Student: How does the starting design, a 70-residue minibinder, sit on NADH-quinone oxidoreductase subunit C from Sphingobacteriaceae?

Target: MELMPIKNPVYVDLWEQIQQQFPSVVSAQEDDYGMLTLYTSKEQIIAVLRFLKKDKHWQFIHLTDITAVHYPLELLPFTVVYHLQSLVLNLRIRLKVAIGGEPPEIPSATTLWPGANWMERETYDFFGIQFLGHPDLRRILNMDELEAFPMRKEYPLEDPNRVDKKDLYFGR

Starting design: HYYYIYRYYREYLVYYYDKLIKNNPNLDKGEAEELAEFLIKRAFLYYPYDKELAKKLAEKAIEILERINS

The two are predicted to dock like this:
């Protein structure tokens, strides 16, 4: 199941501990720029985040971003993306969770980081992803009943001269 | 990494953050600090693409922090 693309020794050590703590439910990849990405399910994401934040060695205490990407042709068409930083170790990692459903749902990270509040509301407004357990998950625009979620690909932009159309997956 | 979203949804993004701030005028101190931090993160995110939007977001974050510390 898992690949061995990980080259950075610190990430190899982290990956080994992740495999011990979460056997068979997390996979990993290091990208061309040296960023480690962990992949897991909506059922495991909060437990994995808790381990990364609370572990005395890793101390990924800073949640820098929550966002999403919409892949409408995939079986699980939304990917929620988390960025974490360990200031002590000067490390950054990314987590990705593919989800589906109508509506797409994922547990809220606000129990671990109160600051996740605003990022999850933004993600909800942009994509319609519901963060279960969020204390105040409502649309900022006050048009919850009738408004389409504007970052979903149901309304694609038509610009044949734009090379950066392919950049929709960029930064997610 | 939000390059495509900014290029194609700029007017929506500007409107969204304006409404977010206006719709949340009475946050408690902790909530307001979290909103200000979020706005600062977004200011840094958009700076390479739209310095005016980034400046507006940073200014709003400062205004929030000044209000709760007054």
């Amino acid at each position: 199941m898992e690949l061995m693309p990980i080259k950075n020794p610190v990430y190899v050590d982290l990956w080994e501990q992740i495999q011990q703590q979460f056997p068979s439910v997390v996979s990993a990849q290091e990208d061309d720029y040296g960023m480690l990405t962990l992949y897991t399910s909506k059922e495991q994401i909060i437990a994995v985040l808790r381990f990364l934040k609370k572990d005395k060695h890793w101390q990924f205490i800073h949640l820098t971003d929550i966002t999403a990407v919409h892949y409408p042709l995939e079986l699980l068409p939304f990917t929620v993306v988390y960025h974490l930083q360990s200031l002590v170790l000067n490390l950054r990692i990314r987590l990705k969770v593919a989800i589906g459903g109508e509506p797409p749902e994922i547990p809220s990270a606000t129990t671990l980081w109160p600051g996740a509040n605003w990022m999850e509301r933004e993600t909800y407004d942009f994509f319609g992803i519901q963060f279960l357990g969020h204390p105040d998950l409502r649309r900022i625009l006050n048009m919850d009943e009738l408004e389409a979620f504007p970052m979903r690909k149901e309304y694609p932009l038509e610009d044949p001269n734009r090379v950066d159309k392919k950049d929709l997956y960029f930064g997610r | 990494h939000y390059y495509y979203i900014y290029r194609y949804y700029r007017e929506y993004l500007v409107y969204y953050y304006d409404k977010l701030i206006k719709n949340n005028p009475n946050l408690d101190k902790g909530e307001a600090e979290e909103l200000a931090e979020f706005l600062i993160k977004r200011a840094f995110l958009y700076y390479p693409y739209d310095k005016e939007l980034a400046k507006k977001l940073a200014e709003k974050a400062i205004e929030i922090l000044e209000r709760i510390n007054s």

Tutor: Every structure and binding outcome here is computed, not measured. The binder's first helix lays Tyr12, Leu13 and Tyr16 over target Phe126. Its second sets Phe38 against target Trp118 and Met119, while Arg42 forms salt bridges with target Asp65 and Glu122.

Student: What do Tyr3Phe and Arg42Lys do?

Tutor: The calculation disfavors this mutant. Phe3, in the opening loop, gains contact with target Leu168. Lys42 keeps both salt bridges but rests less against Glu122, and binder Tyr2 loses target Asp65 and Thr67. Keeping the charge may not be enough, though either replacement could be responsible.

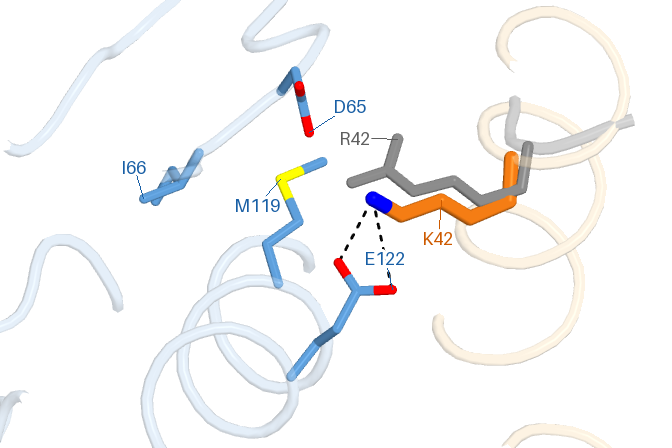
Arg42Lys near target Asp65 and Glu122, with the old side chain gray, the new orange and target residues blue. Here and below, any dashes link polar atoms that lie close in one sampled model; a bond that most other predictions lack is treated as absent in the text.

Student: And His1Arg, Ile5Trp, Tyr16Ile and Asn23Ser?

Tutor: They are strongly disfavored, with no reliable placement. Originally His1 has no steady partner, Ile5 touches target Met151, and Asn23 hydrogen-bonds to target Ile140's backbone. Tyr16 fits among target Glu122, Phe126, Ile140 and Leu141 and bonds to Asp125. Isoleucine lacks its reach and hydroxyl, a plausible cost.

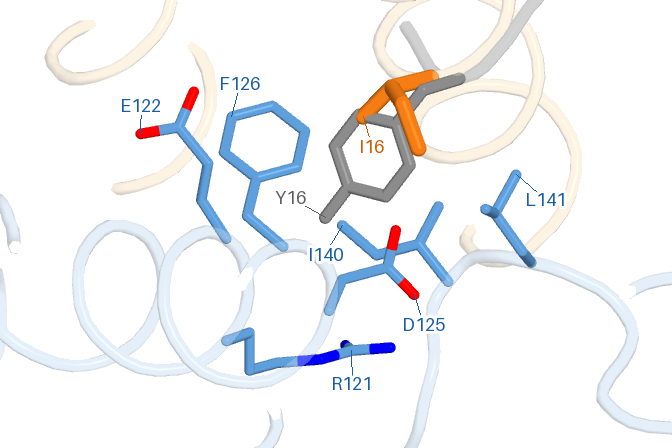
Tyr16Ile beside target Asp125, Phe126 and Leu141.

Student: What about Leu13Ile and Tyr17Arg, in the first helix?

Tutor: These too are heavily disfavored, leaving the arrangement uncertain. Leu13 normally leans on target Phe126, and Tyr17 hydrogen-bonds to target Glu122. Altered branching could spoil the fit, or a second arginine could crowd Arg42.

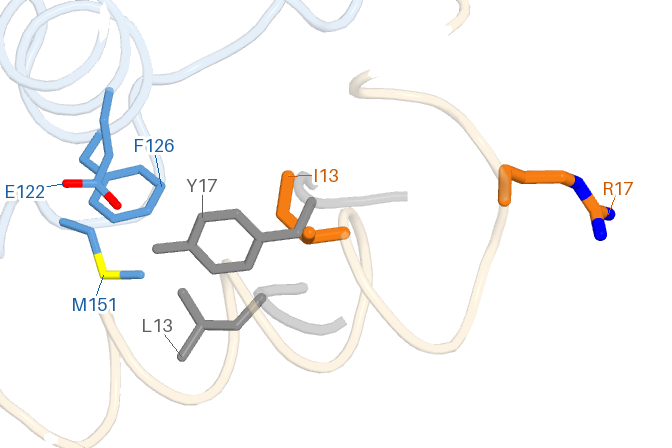
Leu13Ile and Tyr17Arg overlaid on the earlier pose, near target Glu122 and Phe126.

Student: Suppose the opening loop takes His1Ile and Tyr4Ile?

Tutor: That is disfavored. Ile1 only grazes target Val69, while Ile4 gives up tyrosine's contact with target Lys165. The binder shifts, and its Tyr2 loses the hydrogen bond to target Asp65.

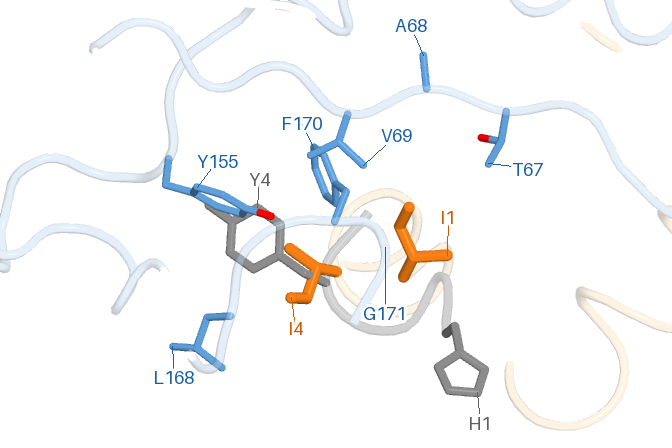
His1Ile and Tyr4Ile with target Thr67, Val69 and Leu168.

Student: How do Tyr16Ile and Arg42Thr fare?

Tutor: The calculation strongly disfavors them and finds no dependable complex. Short, uncharged side chains replace the binder's partners for target Asp125, Asp65 and Glu122, probably leaving that acidic patch poorly matched.

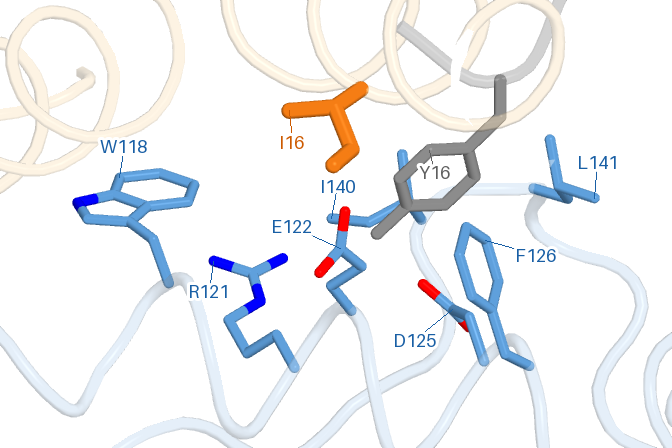
Tyr16Ile overlaid on the earlier pose, near target Glu122, Asp125 and Phe126.

Student: And His1Phe with Arg42Tyr?

Tutor: The pair is sharply disfavored, and its position unresolved. His1 has no lasting contact to lose, so suspicion falls on Tyr42, which cannot reproduce arginine's salt bridges.

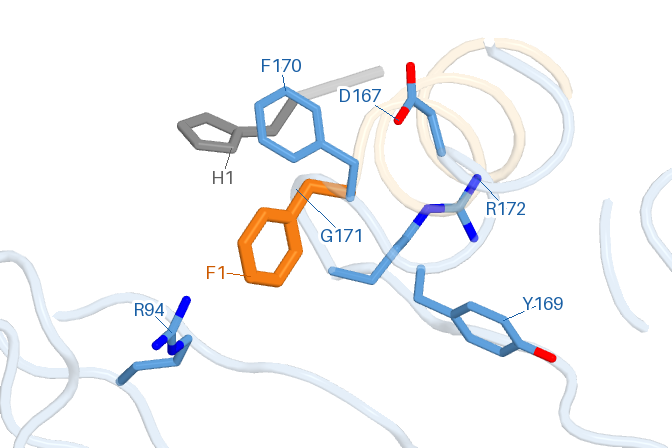
His1Phe overlaid on the earlier pose, near target Tyr169 and Phe170.

Student: What happens with Tyr4Arg and Tyr8Leu?

Tutor: This mutant is neither favored nor disfavored, so the start remains the working design. Contacts from these positions to target Lys165 and Leu157 vanish, as do those of binder Tyr2 and Ile5. They appear dispensable here, which cautions against blaming earlier setbacks on Tyr2 alone.

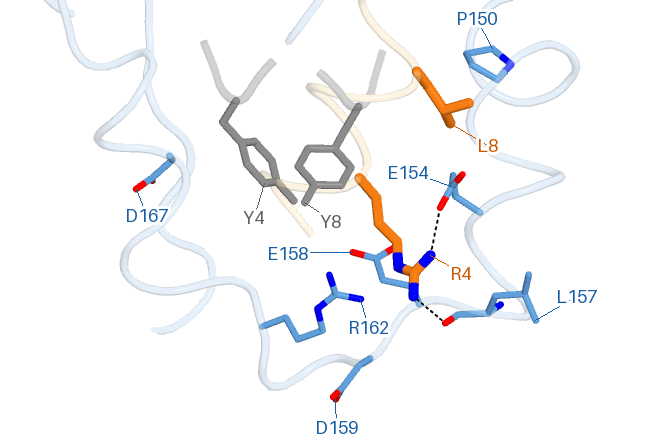
Tyr4Arg and Tyr8Leu near target Leu157 and Arg162.

Student: What of Glu11Gly and Lys41Leu?

Tutor: The calculation favors them, and this becomes the working design. Position 11, in the first helix, has no steady target contact either way. In the second helix, Lys41's hydrogen bond to target Leu63's backbone gives way to leucine nestling against Thr64. A nonpolar side chain may be cheaper to bury there, though Gly11 could contribute.

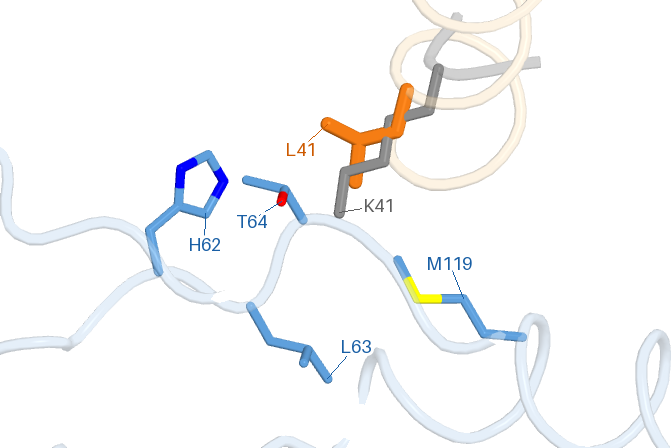
Lys41Leu beside target Leu63 and Thr64.

Student: How about Ile5Glu, Tyr15Lys, Phe44Glu and Leu45Ile?

Tutor: The set is favored and carried forward. Ile5, by now without a partner, becomes a glutamate that pairs with target Lys153 and touches Leu157. In the second helix, Ile45 newly meets target Asp65, and Tyr49 reaches target Tyr169. Lys15 drops a faint contact with target Glu145, and position 44 stays unengaged. Charge pairing and closer packing may both help.

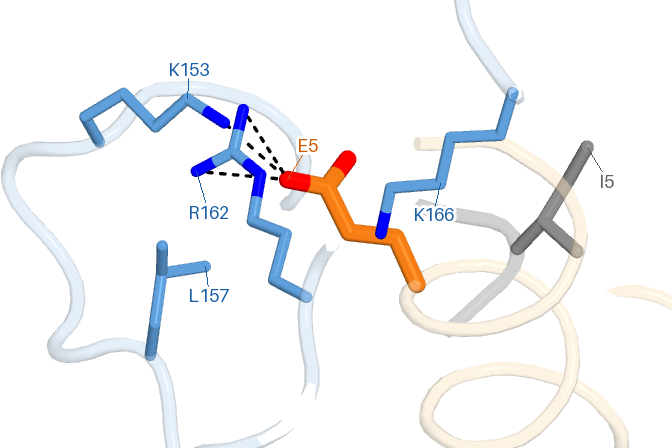
Ile5Glu near target Lys153 and Leu157, with the old binder overlaid on the new pose.

Student: And Tyr4His with Tyr16Lys?

Tutor: They are strongly disfavored. Position 4 is unengaged before and after. Lys16 forms a salt bridge with target Asp125 and touches Phe126, Ile140 and Leu141, but loses Glu122, while binder Glu34 and Tyr49 lose contacts. I infer that charge cannot substitute for tyrosine's broad ring.

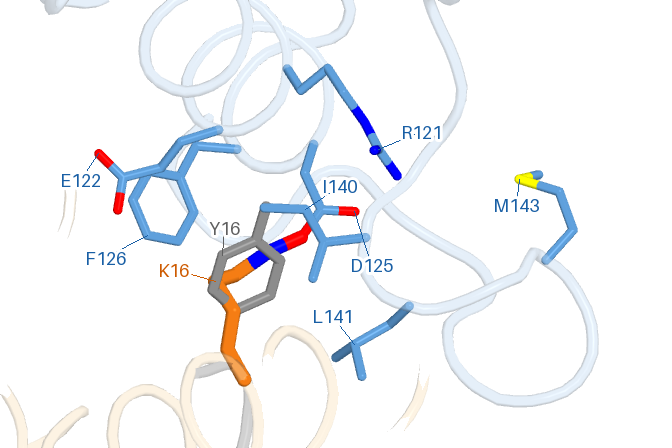
Tyr16Lys beside target Asp125 and Phe126.

Student: What follows from Leu13Trp and Leu41Met?

Tutor: The calculation heavily disfavors them. Trp13 retains target Phe126 and Met151, and Met41 adds target Met119 to Thr64. Yet binder Glu34, Ile45 and Tyr49 lose contacts, suggesting that the larger or longer side chains displace the binder.

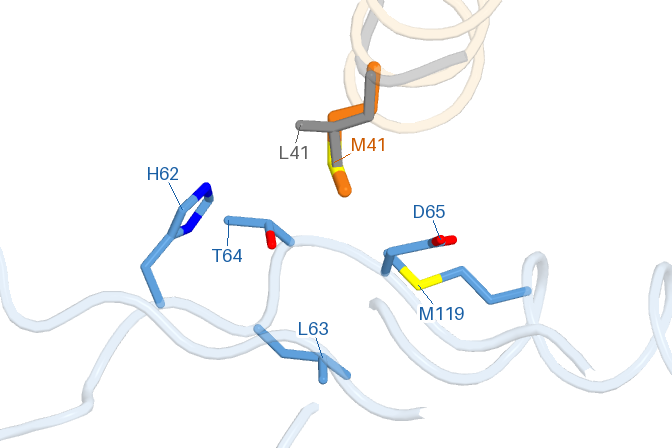
Leu41Met near target Thr64 and Met119.

Student: And Leu41Phe with Tyr46Val, both in the second helix?

Tutor: That mutant is disfavored. Phe41 trades target Thr64 for His62 and Met119, and Val46 loses a light touch on target Glu122. Binder Leu20 and Asn24 leave target Trp118, and Tyr9 loses its bond to target Pro150's backbone. The ring may reseat the binder.

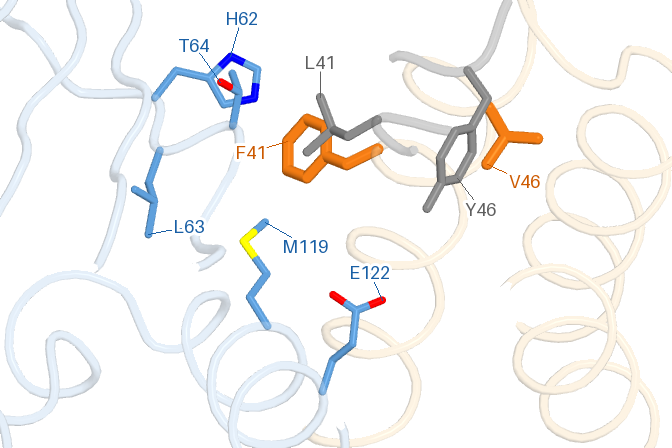
Leu41Phe and Tyr46Val near target His62, Met119 and Glu122.

Student: What do Glu31Asp and Tyr46Glu give in that helix?

Tutor: They are strongly disfavored. Asp31 exchanges a faint contact with target Trp118 for a salt bridge to Arg138, but the binder sits differently altogether. Glu46 has no steady partner, and repulsion from target Glu122 is one possible cause.

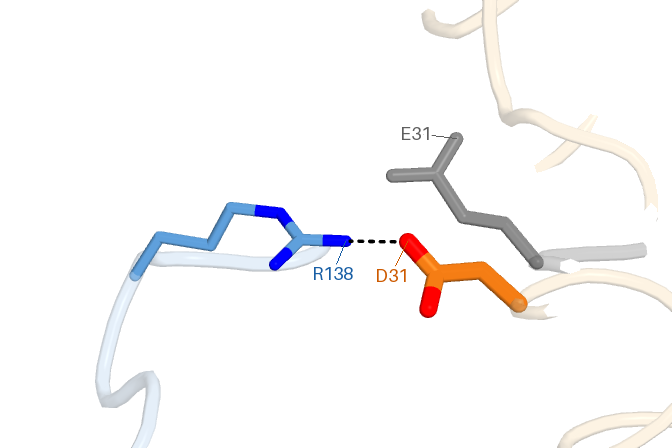
Glu31Asp near target Arg138, with the old binder overlaid on the new pose.

Student: And Glu5Asp with Glu34Ser?

Tutor: These are favored, giving a new working design. Ser34, in the second helix, hydrogen-bonds to target Trp118, where glutamate lay against Pro114 and Gly115. Asp5 surrenders the salt bridge to target Lys153 and merely brushes Leu157, Asp167 and Leu168, so that bridge seems optional. Binder Tyr9 loses its backbone bond and Tyr49 its contact, but Tyr2 regains target Asp65 and Tyr3 meets Thr67. Shorter side chains may let the loop and helix settle better.

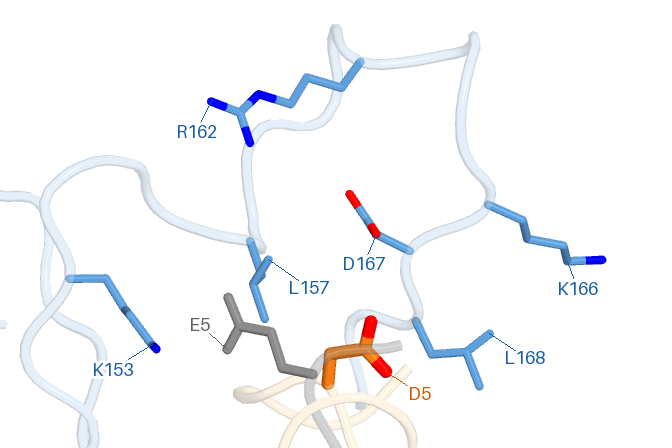
Glu5Asp near target Lys153, Leu157 and Asp167.

Student: What about Leu41Ser and Arg42Ile?

Tutor: The calculation strongly disfavors them, offering no trustworthy placement. Serine probably cannot cover target Thr64 as leucine does. Isoleucine cannot supply arginine's salt bridges or its hydrogen bond to target Ile66's backbone.

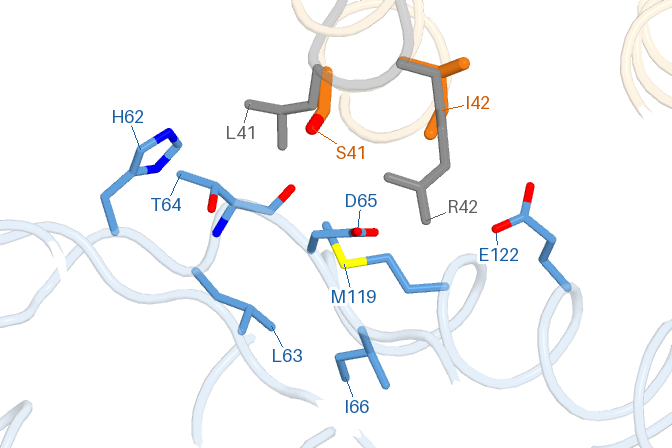
Leu41Ser and Arg42Ile near target Thr64, Asp65 and Glu122.

Student: Which design comes out best?

Tutor: The one carrying Ile5Asp, Glu11Gly, Tyr15Lys, Glu34Ser, Lys41Leu, Phe44Glu and Leu45Ile. It is strongly favored over the start, with a confidently predicted interface.

Final design: HYYYDYRYYRGYLVKYYDKLIKNNPNLDKGEAESLAEFLILRAEIYYPYDKELAKKLAEKAIEILERINS

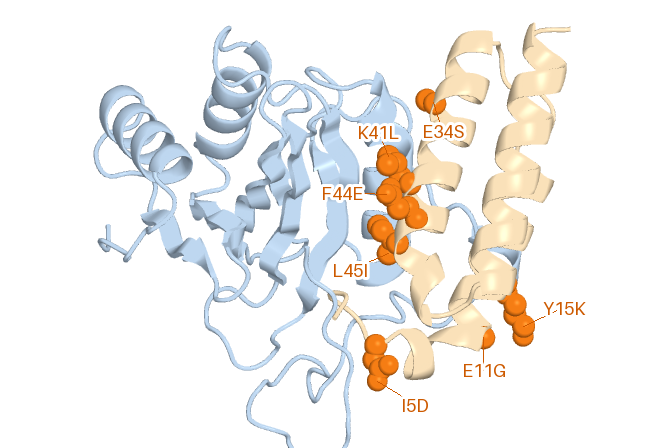
The final complex, with the target pale blue, the binder pale orange and changed side chains as orange spheres.

Student: So what does this target want from a binder?

Tutor: The predictions favor a nonpolar core with well-placed polar groups. Binder Tyr12, Leu13 and Tyr16 cover target Phe126, while Leu20, Leu27, Leu35 and Phe38 surround target Trp118. The target's acids suit tyrosine hydroxyls at binder positions 16 and 17 and arginine at 42. In the final loop, binder Tyr2 bonds to target Asp65, and Tyr3 to His83 and Arg94.

Favored mutants also bring leucine at 41, isoleucine at 45, serine at 34 and an acid at 5, although no replacement is isolated. The predictions argue against replacing Leu13, Tyr16 or Arg42, resizing Leu41, or accepting a new salt bridge at the expense of the overall fit.